How do you grip a surface made largely of extended strands? Their backbone offers hydrogen bonds, while their side chains mix greasy patches with charges, and a binder has to accommodate all of these at once. Our target is an immunoglobulin I-set domain-containing protein from Strongyloidea, and our binder is a 94-residue minibinder. Every structure and every change in binding here is computed, not measured.

Here is the target: MPAPVIYGEPKIRSTENGSVFLEVVVTGADPTKTKWMLQGKELEQNECYIFSHSDEGGNRKKLTCEIKDFDKPLAGEYKAVFYSADGENSATFNVTAGSKVFSIA

Here is the starting binder: MSEERRERILEEIEEIFKRVGREASALEVLEEIARELAERNGRNMSVDSELIRDGGKTYLILKVRAGGKIYFFNFELERSRDSVRLILRGVVEV

Predicted structure:
Amino acid sequence: MPAPVIYGEPKIRSTENGSVFLEVVVTGADPTKTKWMLQGKELEQNECYIFSHSDEGGNRKKLTCEIKDFDKPLAGEYKAVFYSADGENSATFNVTAGSKVFSIA
Amino acid sequence: MSEERRERILEEIEEIFKRVGREASALEVLEEIARELAERNGRNMSVDSELIRDGGKTYLILKVRAGGKIYFFNFELERSRDSVRLILRGVVEV
């Protein structure tokens, strides 16, 4: 099995609860083997990070990392690493924490 | 690098936001920022936007494609009696 391939472009989505989702659709990956990294360290699922995946049809899988409470996220290089039997690939998301407020008085 | 472009885009967003005026609706703010960003930068930039309302909070999402990168600016728009604030919550680049 060749290395997984990114389908389309990685995406970011906000939800009504203040979470931000880092999303990438891949073909040819075993989604159960996906790792999410921050600055080279593997993240574990916890109150701050929820990992999930869904079937998109046609051998496509959507891989998702939800960052809870995206008011002051840990800044840095987030990376999804995904695998086939014979290869790997990755998608990189650079996150910068917000520090600006623009005002009209 | 990409940091310089991100900051330049944020400066333009601030300039546009401040011209819109404090009586503009959240949708008018978002639409004017998206329109002016695209207009000022021509074919070098494309802008998509989304307004999300939830639980009394309003979020303005700007997806900016420029310089071979995609930037997602996640803002909260906060309106009080004395001011309107556009609060940057974070930026994600791909």
């Amino acid at each position: 099995m060749p290395a997984p391939v990114i389908y389309g472009e990685p995406k970011i989505r906000s939800t009504e609860n203040g979470s931000v989702f880092l999303e990438v659709v891949v073909t040819g990956a075993d989604p159960t083997k996906t790792k999410w990294m921050l600055q080279g360290k593997e993240l574990e699922q916890n109150e701050c990070y929820i990992f999930s995946h869904s079937d998109e049809g046609g051998n496509r899988k959507k891989l998702t990392c939800e960052i809870k409470d995206f008011d002051k996220p840990l800044a840095g290089e987030y990376k999804a690493v995904f695998y086939s039997a014979d290869g790997e690939n990755s998608a990189t998301f650079n996150v910068t924490a917000g520090s600006k407020v623009f005002s009209i008085a | 690098m990409s940091e310089e472009r991100r900051e330049r885009i944020l400066e333009e967003i601030e300039e546009i936001f401040k011209r819109v005026g404090r009586e503009a609706s959240a949708l008018e703010v978002l639409e004017e920022i998206a329109r002016e960003l695209a207009e000022r930068n021509g074919r070098n930039m494309s802008v998509d936007s989304e307004l999300i309302r939830d639980g009394g909070k309003t979020y303005l999402i700007l997806k900016v494609r420029a310089g071979g990168k995609i930037y997602f600016f996640n803002f909260e728009l906060e309106r009080s009696r004395d001011s309107v604030r556009l609060i940057l919550r974070g930026v994600v680049e791909v």

The binder's fourth strand pairs with the target's backbone from N94 to I104, its first helix lies against K100 and F102, and its other strands reach from E9 to E16. Positions always refer to the binder, while residues written like F102 are the target's unless I say otherwise. Each variant is made from the best design so far, the parent sequence.

We begin with R to A at position 65, I to Y at 70 and V to Q at 91. The arginine forms a salt bridge with E9, the isoleucine rests against E9, and the valine's backbone pairs with T96. Under these mutations, the interface is predicted to become far weaker. No reliable pose emerges, so the missing salt bridge is only a suspect.

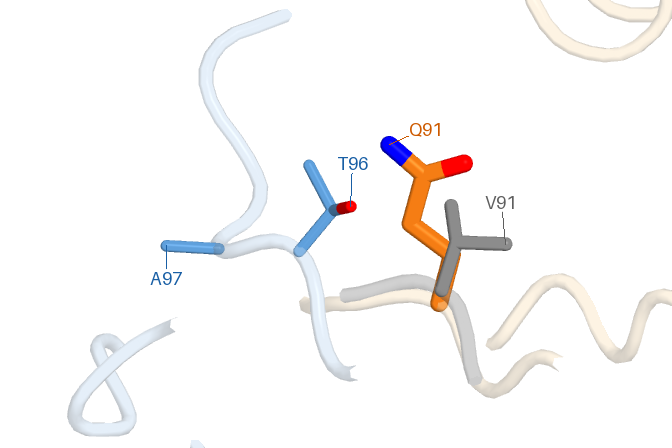
V to Q at position 91, laid onto the parent's pose near T96 and A97, with the old side chain gray, the new one orange and the target blue. Dashes in these pictures mark polar contacts in a single prediction; a bond that most other predictions lack is treated as absent in the text.

Next comes L to Y at position 86, where leucine touches F102 and pairs with its backbone. Against the parent sequence, the modelled hold is far looser. The backbone bond survives, but tyrosine lies against I104, and the binder's F17 loses S103 and I104. The larger ring probably crowds its neighbors.

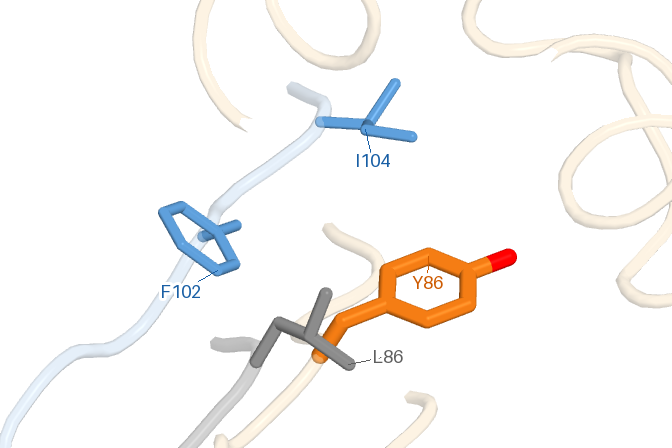
L to Y at position 86, with F102 and I104.

Now take R to V at position 5, which has no steady target contact, and V to L at 84, whose backbone pairs with I104. The predicted outcome is a gain of affinity, and both mutations carry forward. Leucine adds side-chain contact with I104, position 5 stays uninvolved, and the binder's F75 leaves F102. Extra nonpolar contact may help, though neither mutation is tested alone.

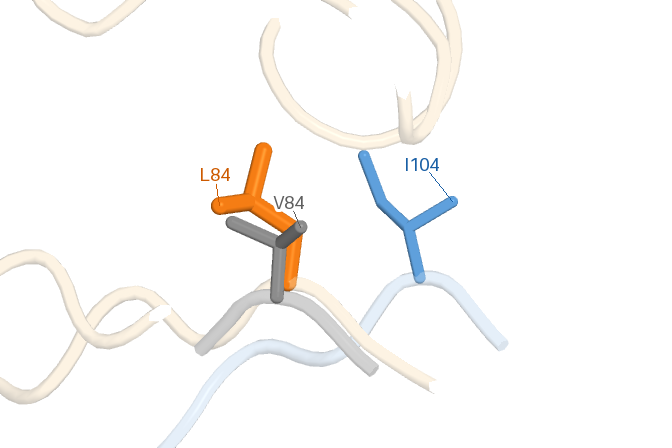
V to L at position 84, with I104.

We combine E to P at position 14, D to E at 54 and Y to N at 59. The glutamate touches F102, the aspartate sits against like-charged E16, and the tyrosine grazes T15 and E16. The computed interaction loses a great deal of strength. Proline still touches F102 and the other two brush S14, but the binder's E7 loses its salt bridge to K100. Proline distorting the helix is one plausible cause.

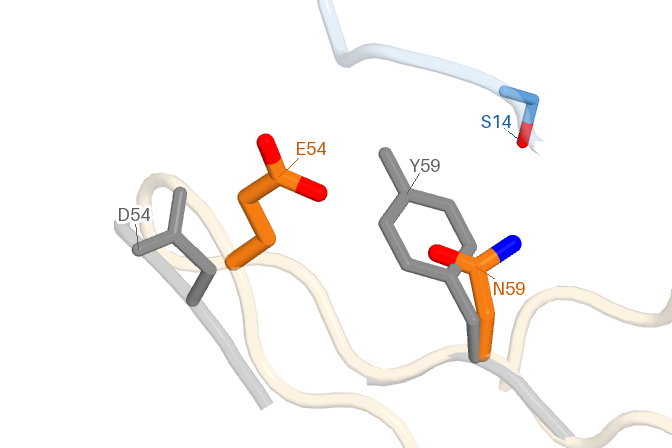
D to E at position 54 and Y to N at 59 near S14, with the old binder laid onto the new pose.

Consider G to A at position 21, a loop residue just within reach of I104. Predicted binding is judged worse. Alanine makes no steady contact, and perhaps the loop needs a backbone shape that glycine adopts more easily.

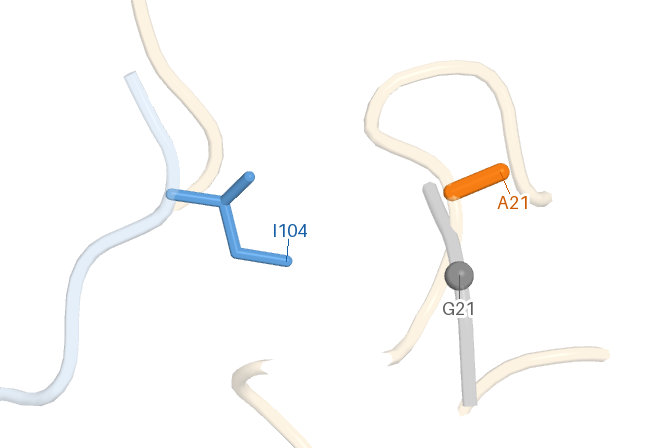
G to A at position 21, with I104.

Next are L to N at position 10, where the helix leans on K100, and V to L at 91, paired with T96. The interface is expected to become much weaker. Asparagine touches F102 instead, and although position 91 keeps its backbone bond, the binder's R6 loses its hydrogen bond to T96. A polar residue may cover lysine's hydrocarbon stem poorly, but either mutation could be responsible.

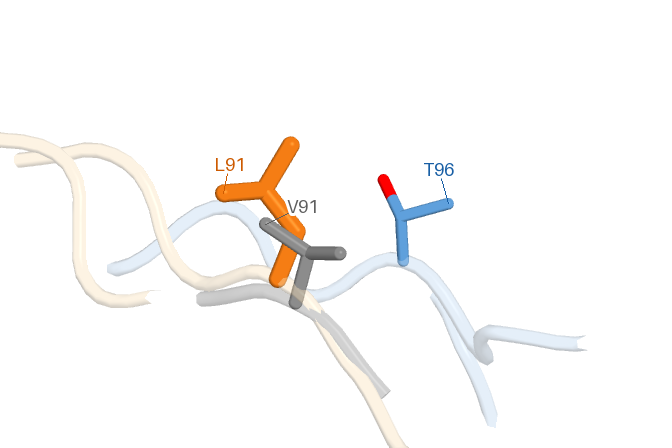
V to L at position 91, with T96.

Now we try D to R at position 82, which skims I104 and A105, and L to V at 84, which rests on I104. The modelled hold is neither firmer nor looser, so the parent sequence stays. Arginine remains peripheral, and valine keeps only the backbone bond. That cautions us against crediting the earlier gain to leucine alone.

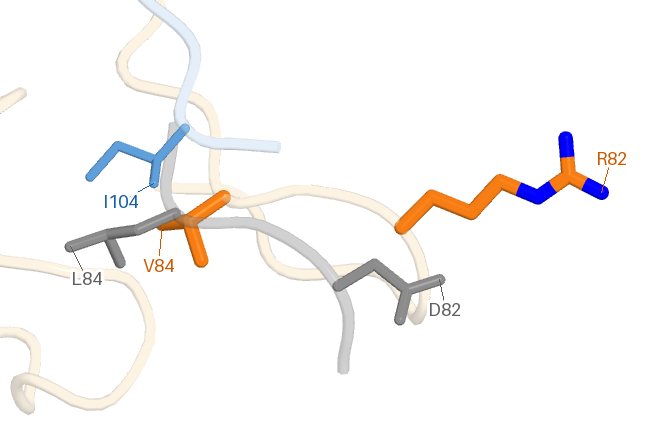
L to V at position 84 and D to R at 82, with I104.

Take N to D at position 74, on the third strand, where asparagine hydrogen-bonds to S14 and touches F70. The prediction is a gain of affinity, and aspartate joins the parent sequence. Its contacts are unchanged, so they don't explain the gain, though a carboxylate may accept serine's hydrogen bond more strongly.

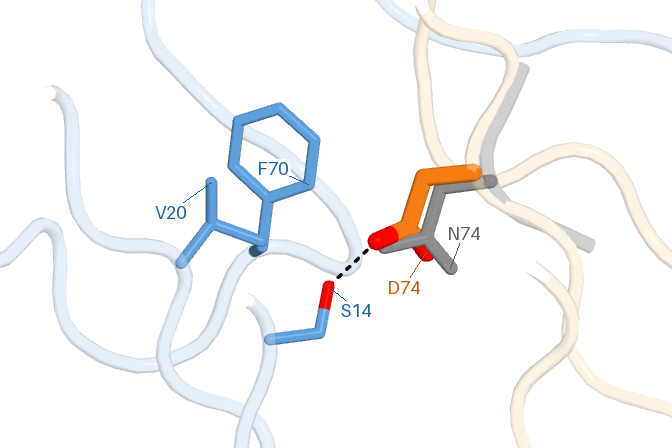
N to D at position 74, with S14, V20 and F70.

We turn to G to S at position 56, a loop residue without steady contact, and G to L at 90, which lightly touches F70 and T96 through G98. The computed interaction loses strength. Serine grazes E16 and leucine settles against V20 and F70, while binder positions 59, 61 and 74 lose contact with G18, S14 and F70, respectively. Those losses may outweigh the new packing.

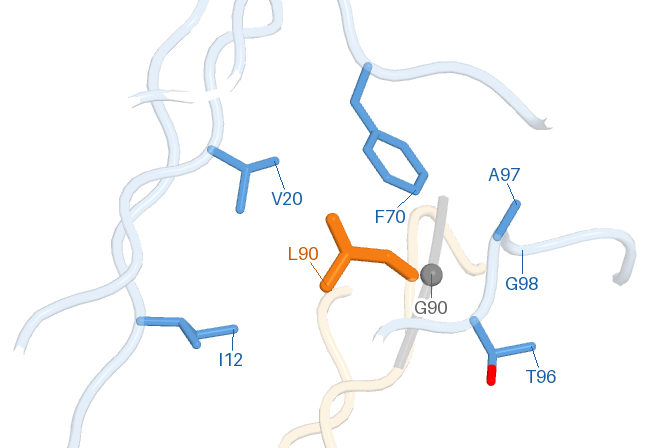
G to L at position 90, with V20, F70 and neighboring target residues.

Here we have F to K at position 17, L to M at 84 and V to L at 91. The phenylalanine covers F102 through I104, the leucine meets I104, and the valine pairs with T96. Predicted binding is judged far worse, with no dependable pose. A charge in that nonpolar cluster is a likely liability, although leucine at 91 also appears in an earlier steep loss.

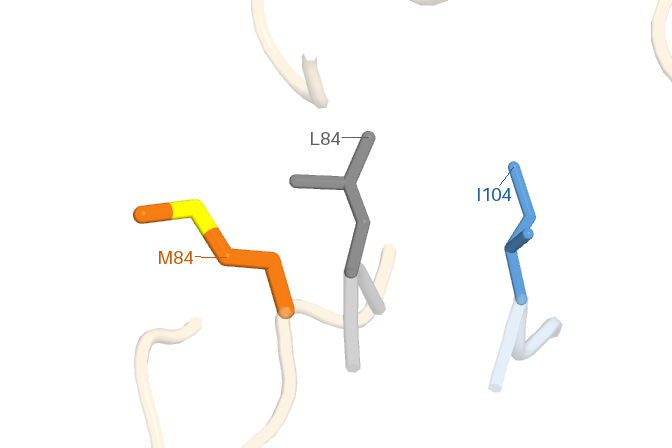
L to M at position 84, laid onto the parent's pose beside I104.

Next come L to Y at position 84, R to Y at 89 and V to M at 94. The leucine touches I104, the arginine meets G18, F70 and G98, and the valine rests on P10 and F93. The interface is predicted to weaken. Position 84 keeps its contacts, but the pose shifts: 89 pairs with T96 and A97 instead of G98, and methionine reaches I6. The strand pairing seems to have slipped.

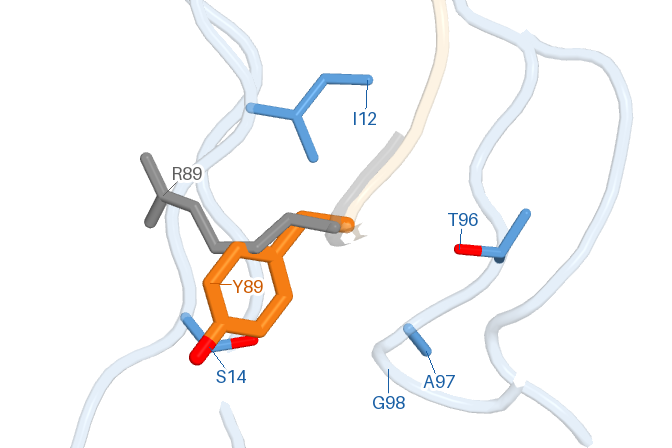
R to Y at position 89 near I12, S14 and T96 through G98, with the old binder laid onto the new pose.

Now consider R to H at position 22, K to L at 57 and L to I at 86. The old residues touch A105, E16 (faintly) and F102, respectively. The modelled hold is looser. Histidine moves to I104, the other two keep their partners, and the binder's L88 loses its packing against K100. Isoleucine's branching near the backbone might disturb the strand, but it isn't tested alone.

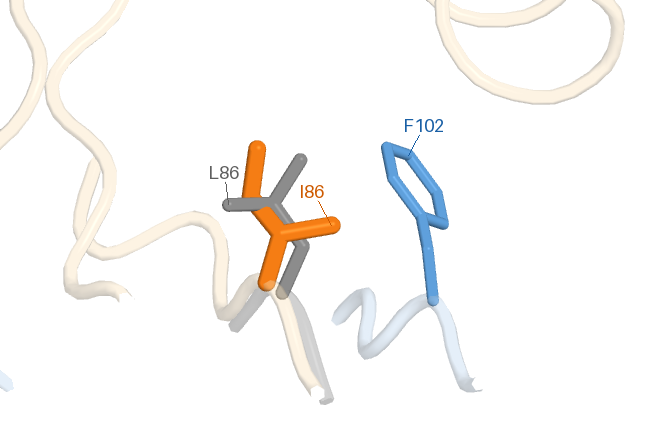
L to I at position 86, with F102.

We try K to M at position 63, I to R at 70 and F to W at 72. The lysine forms a salt bridge with E9, the isoleucine touches E9, and the phenylalanine lies over K11 and I12. The predicted outcome is a large loss of affinity. Methionine makes no steady contact, yet arginine bridges to E9 and bonds to P10's backbone, and tryptophan bonds to I12's. These bonds may not repay the cost of losing lysine and fitting bulkier groups.

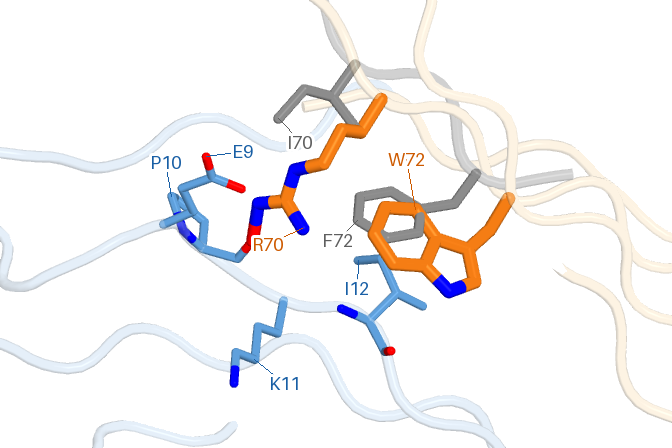
F to W at position 72 and I to R at 70, with E9, P10, K11 and I12.

Take Y to F at position 59, R to L at 89 and G to L at 90. The tyrosine touches T15, E16 and G18, the arginine meets G18, F70 and G98, and the glycine skims F70 and T96 through G98. The computed interaction gains strength, and all three carry forward. Phenylalanine lies on S14 and T15, position 89 keeps its G98 backbone bond, and 90 reaches V20 and F70. Binder positions 54 and 57 also gain hydrogen bonds to E16's backbone. Since leucine at 90 appears in an earlier loss, any benefit from it probably depends on its companions.

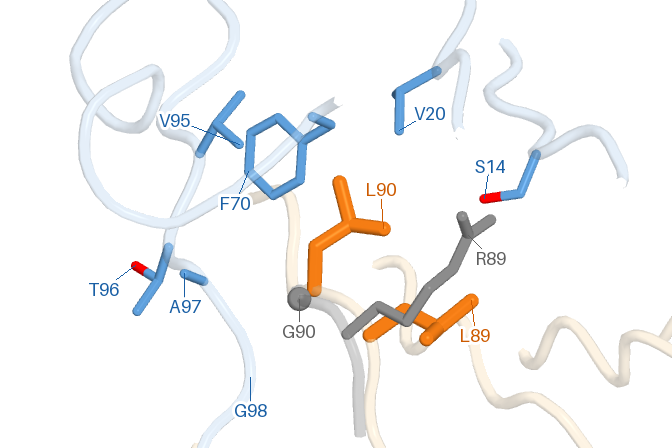
R to L at position 89 and G to L at 90, with S14, V20, F70 and V95 through G98.

Next is R to Y at position 85, where arginine lies against V101. Predicted binding is judged equivalent, and we keep arginine. Tyrosine touches both V101 and S103, but the added contact apparently contributes little.

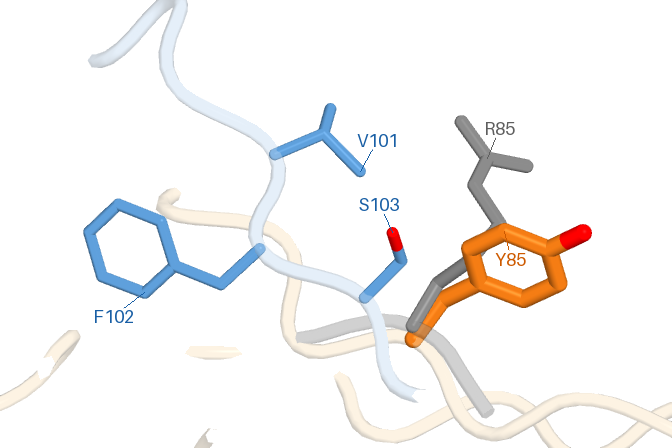
R to Y at position 85, with V101, F102 and S103.

We pair K to Y at position 18, which brushes S103 and I104, with G to A at 55, which brushes E16. The interface is expected to become far weaker. Tyrosine settles on I104 and alanine on E16, but the binder's F17 loses S103, its D54 loses T15, and its K57 loses the bond to E16. Added bulk may displace more useful contacts.

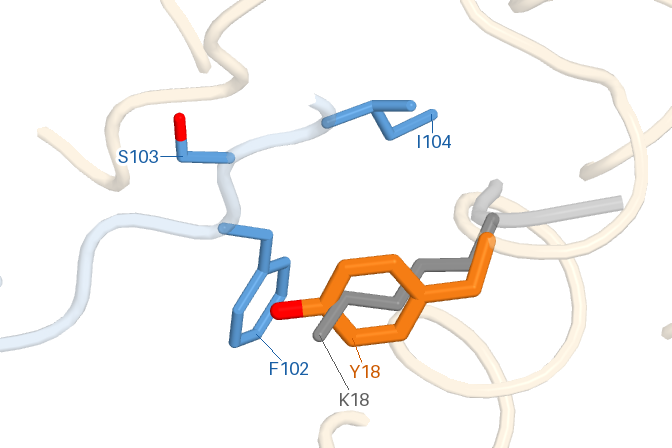
K to Y at position 18, with F102, S103 and I104.

Now take K to R at position 18, beside S103 and I104, and K to V at 57, which touches E16 and bonds to its backbone. The modelled hold is about as firm as before, so the parent sequence stays. Arginine gains a hydrogen bond to S103's backbone, while valine touches E16 without one, so the effects may cancel.

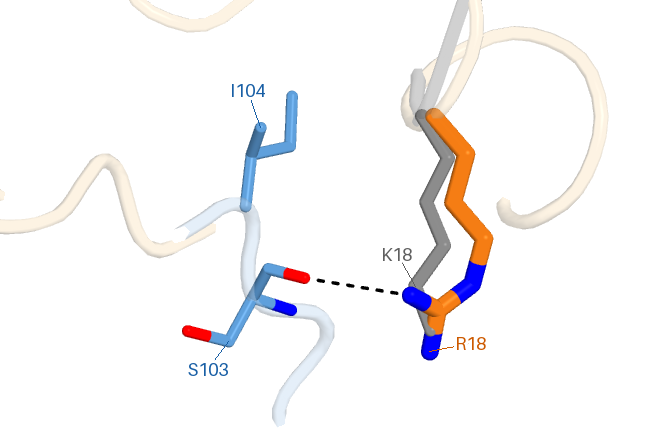
K to R at position 18, with S103 and I104.

The best design overall carries binder residues V5, F59, D74, L84, L89 and L90. It has a confidently modelled interface and is predicted to bind far better than the start.

Here is its sequence: MSEEVRERILEEIEEIFKRVGREASALEVLEEIARELAERNGRNMSVDSELIRDGGKTFLILKVRAGGKIYFFDFELERSRDSLRLILLLVVEV

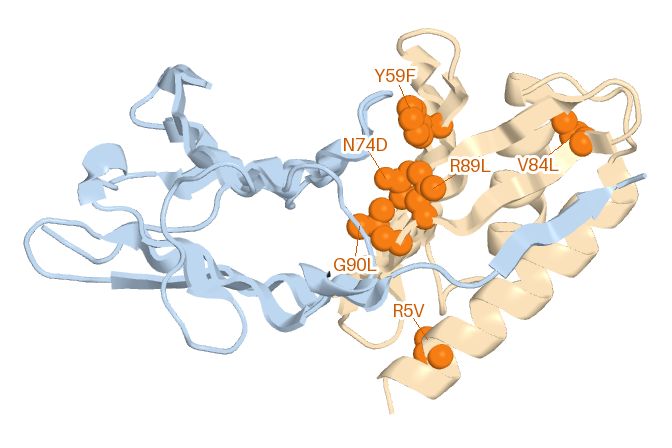
The whole final complex, with the target pale blue, the binder pale orange and side chains that differ from the start as orange spheres.

So what does this target want? The predictions favor a binder strand, positions 84 to 94, paired with the target's backbone from I104 to N94. They favor nonpolar side chains along it, with leucine at 86, valine retained at 91, and leucines at 89 and 90 in combination with phenylalanine at 59. Leucine fits at 84, though valine can serve, and 85 accepts arginine or tyrosine. The favored helix keeps leucine at 10 against K100 and phenylalanine at 17 over F102 and I104, followed by glycine at 21. On the polar side, aspartate at 74 meets S14, and positive charges at 63 and 65 face E9.

The predictions disfavor tyrosine at 86 and alanine at 21. Less certainly, because those mutations come in groups, they warn against proline in the helix, polar replacements at 10 and 17, removing the salt bridges to E9, and extra bulk that makes a new contact by displacing established ones.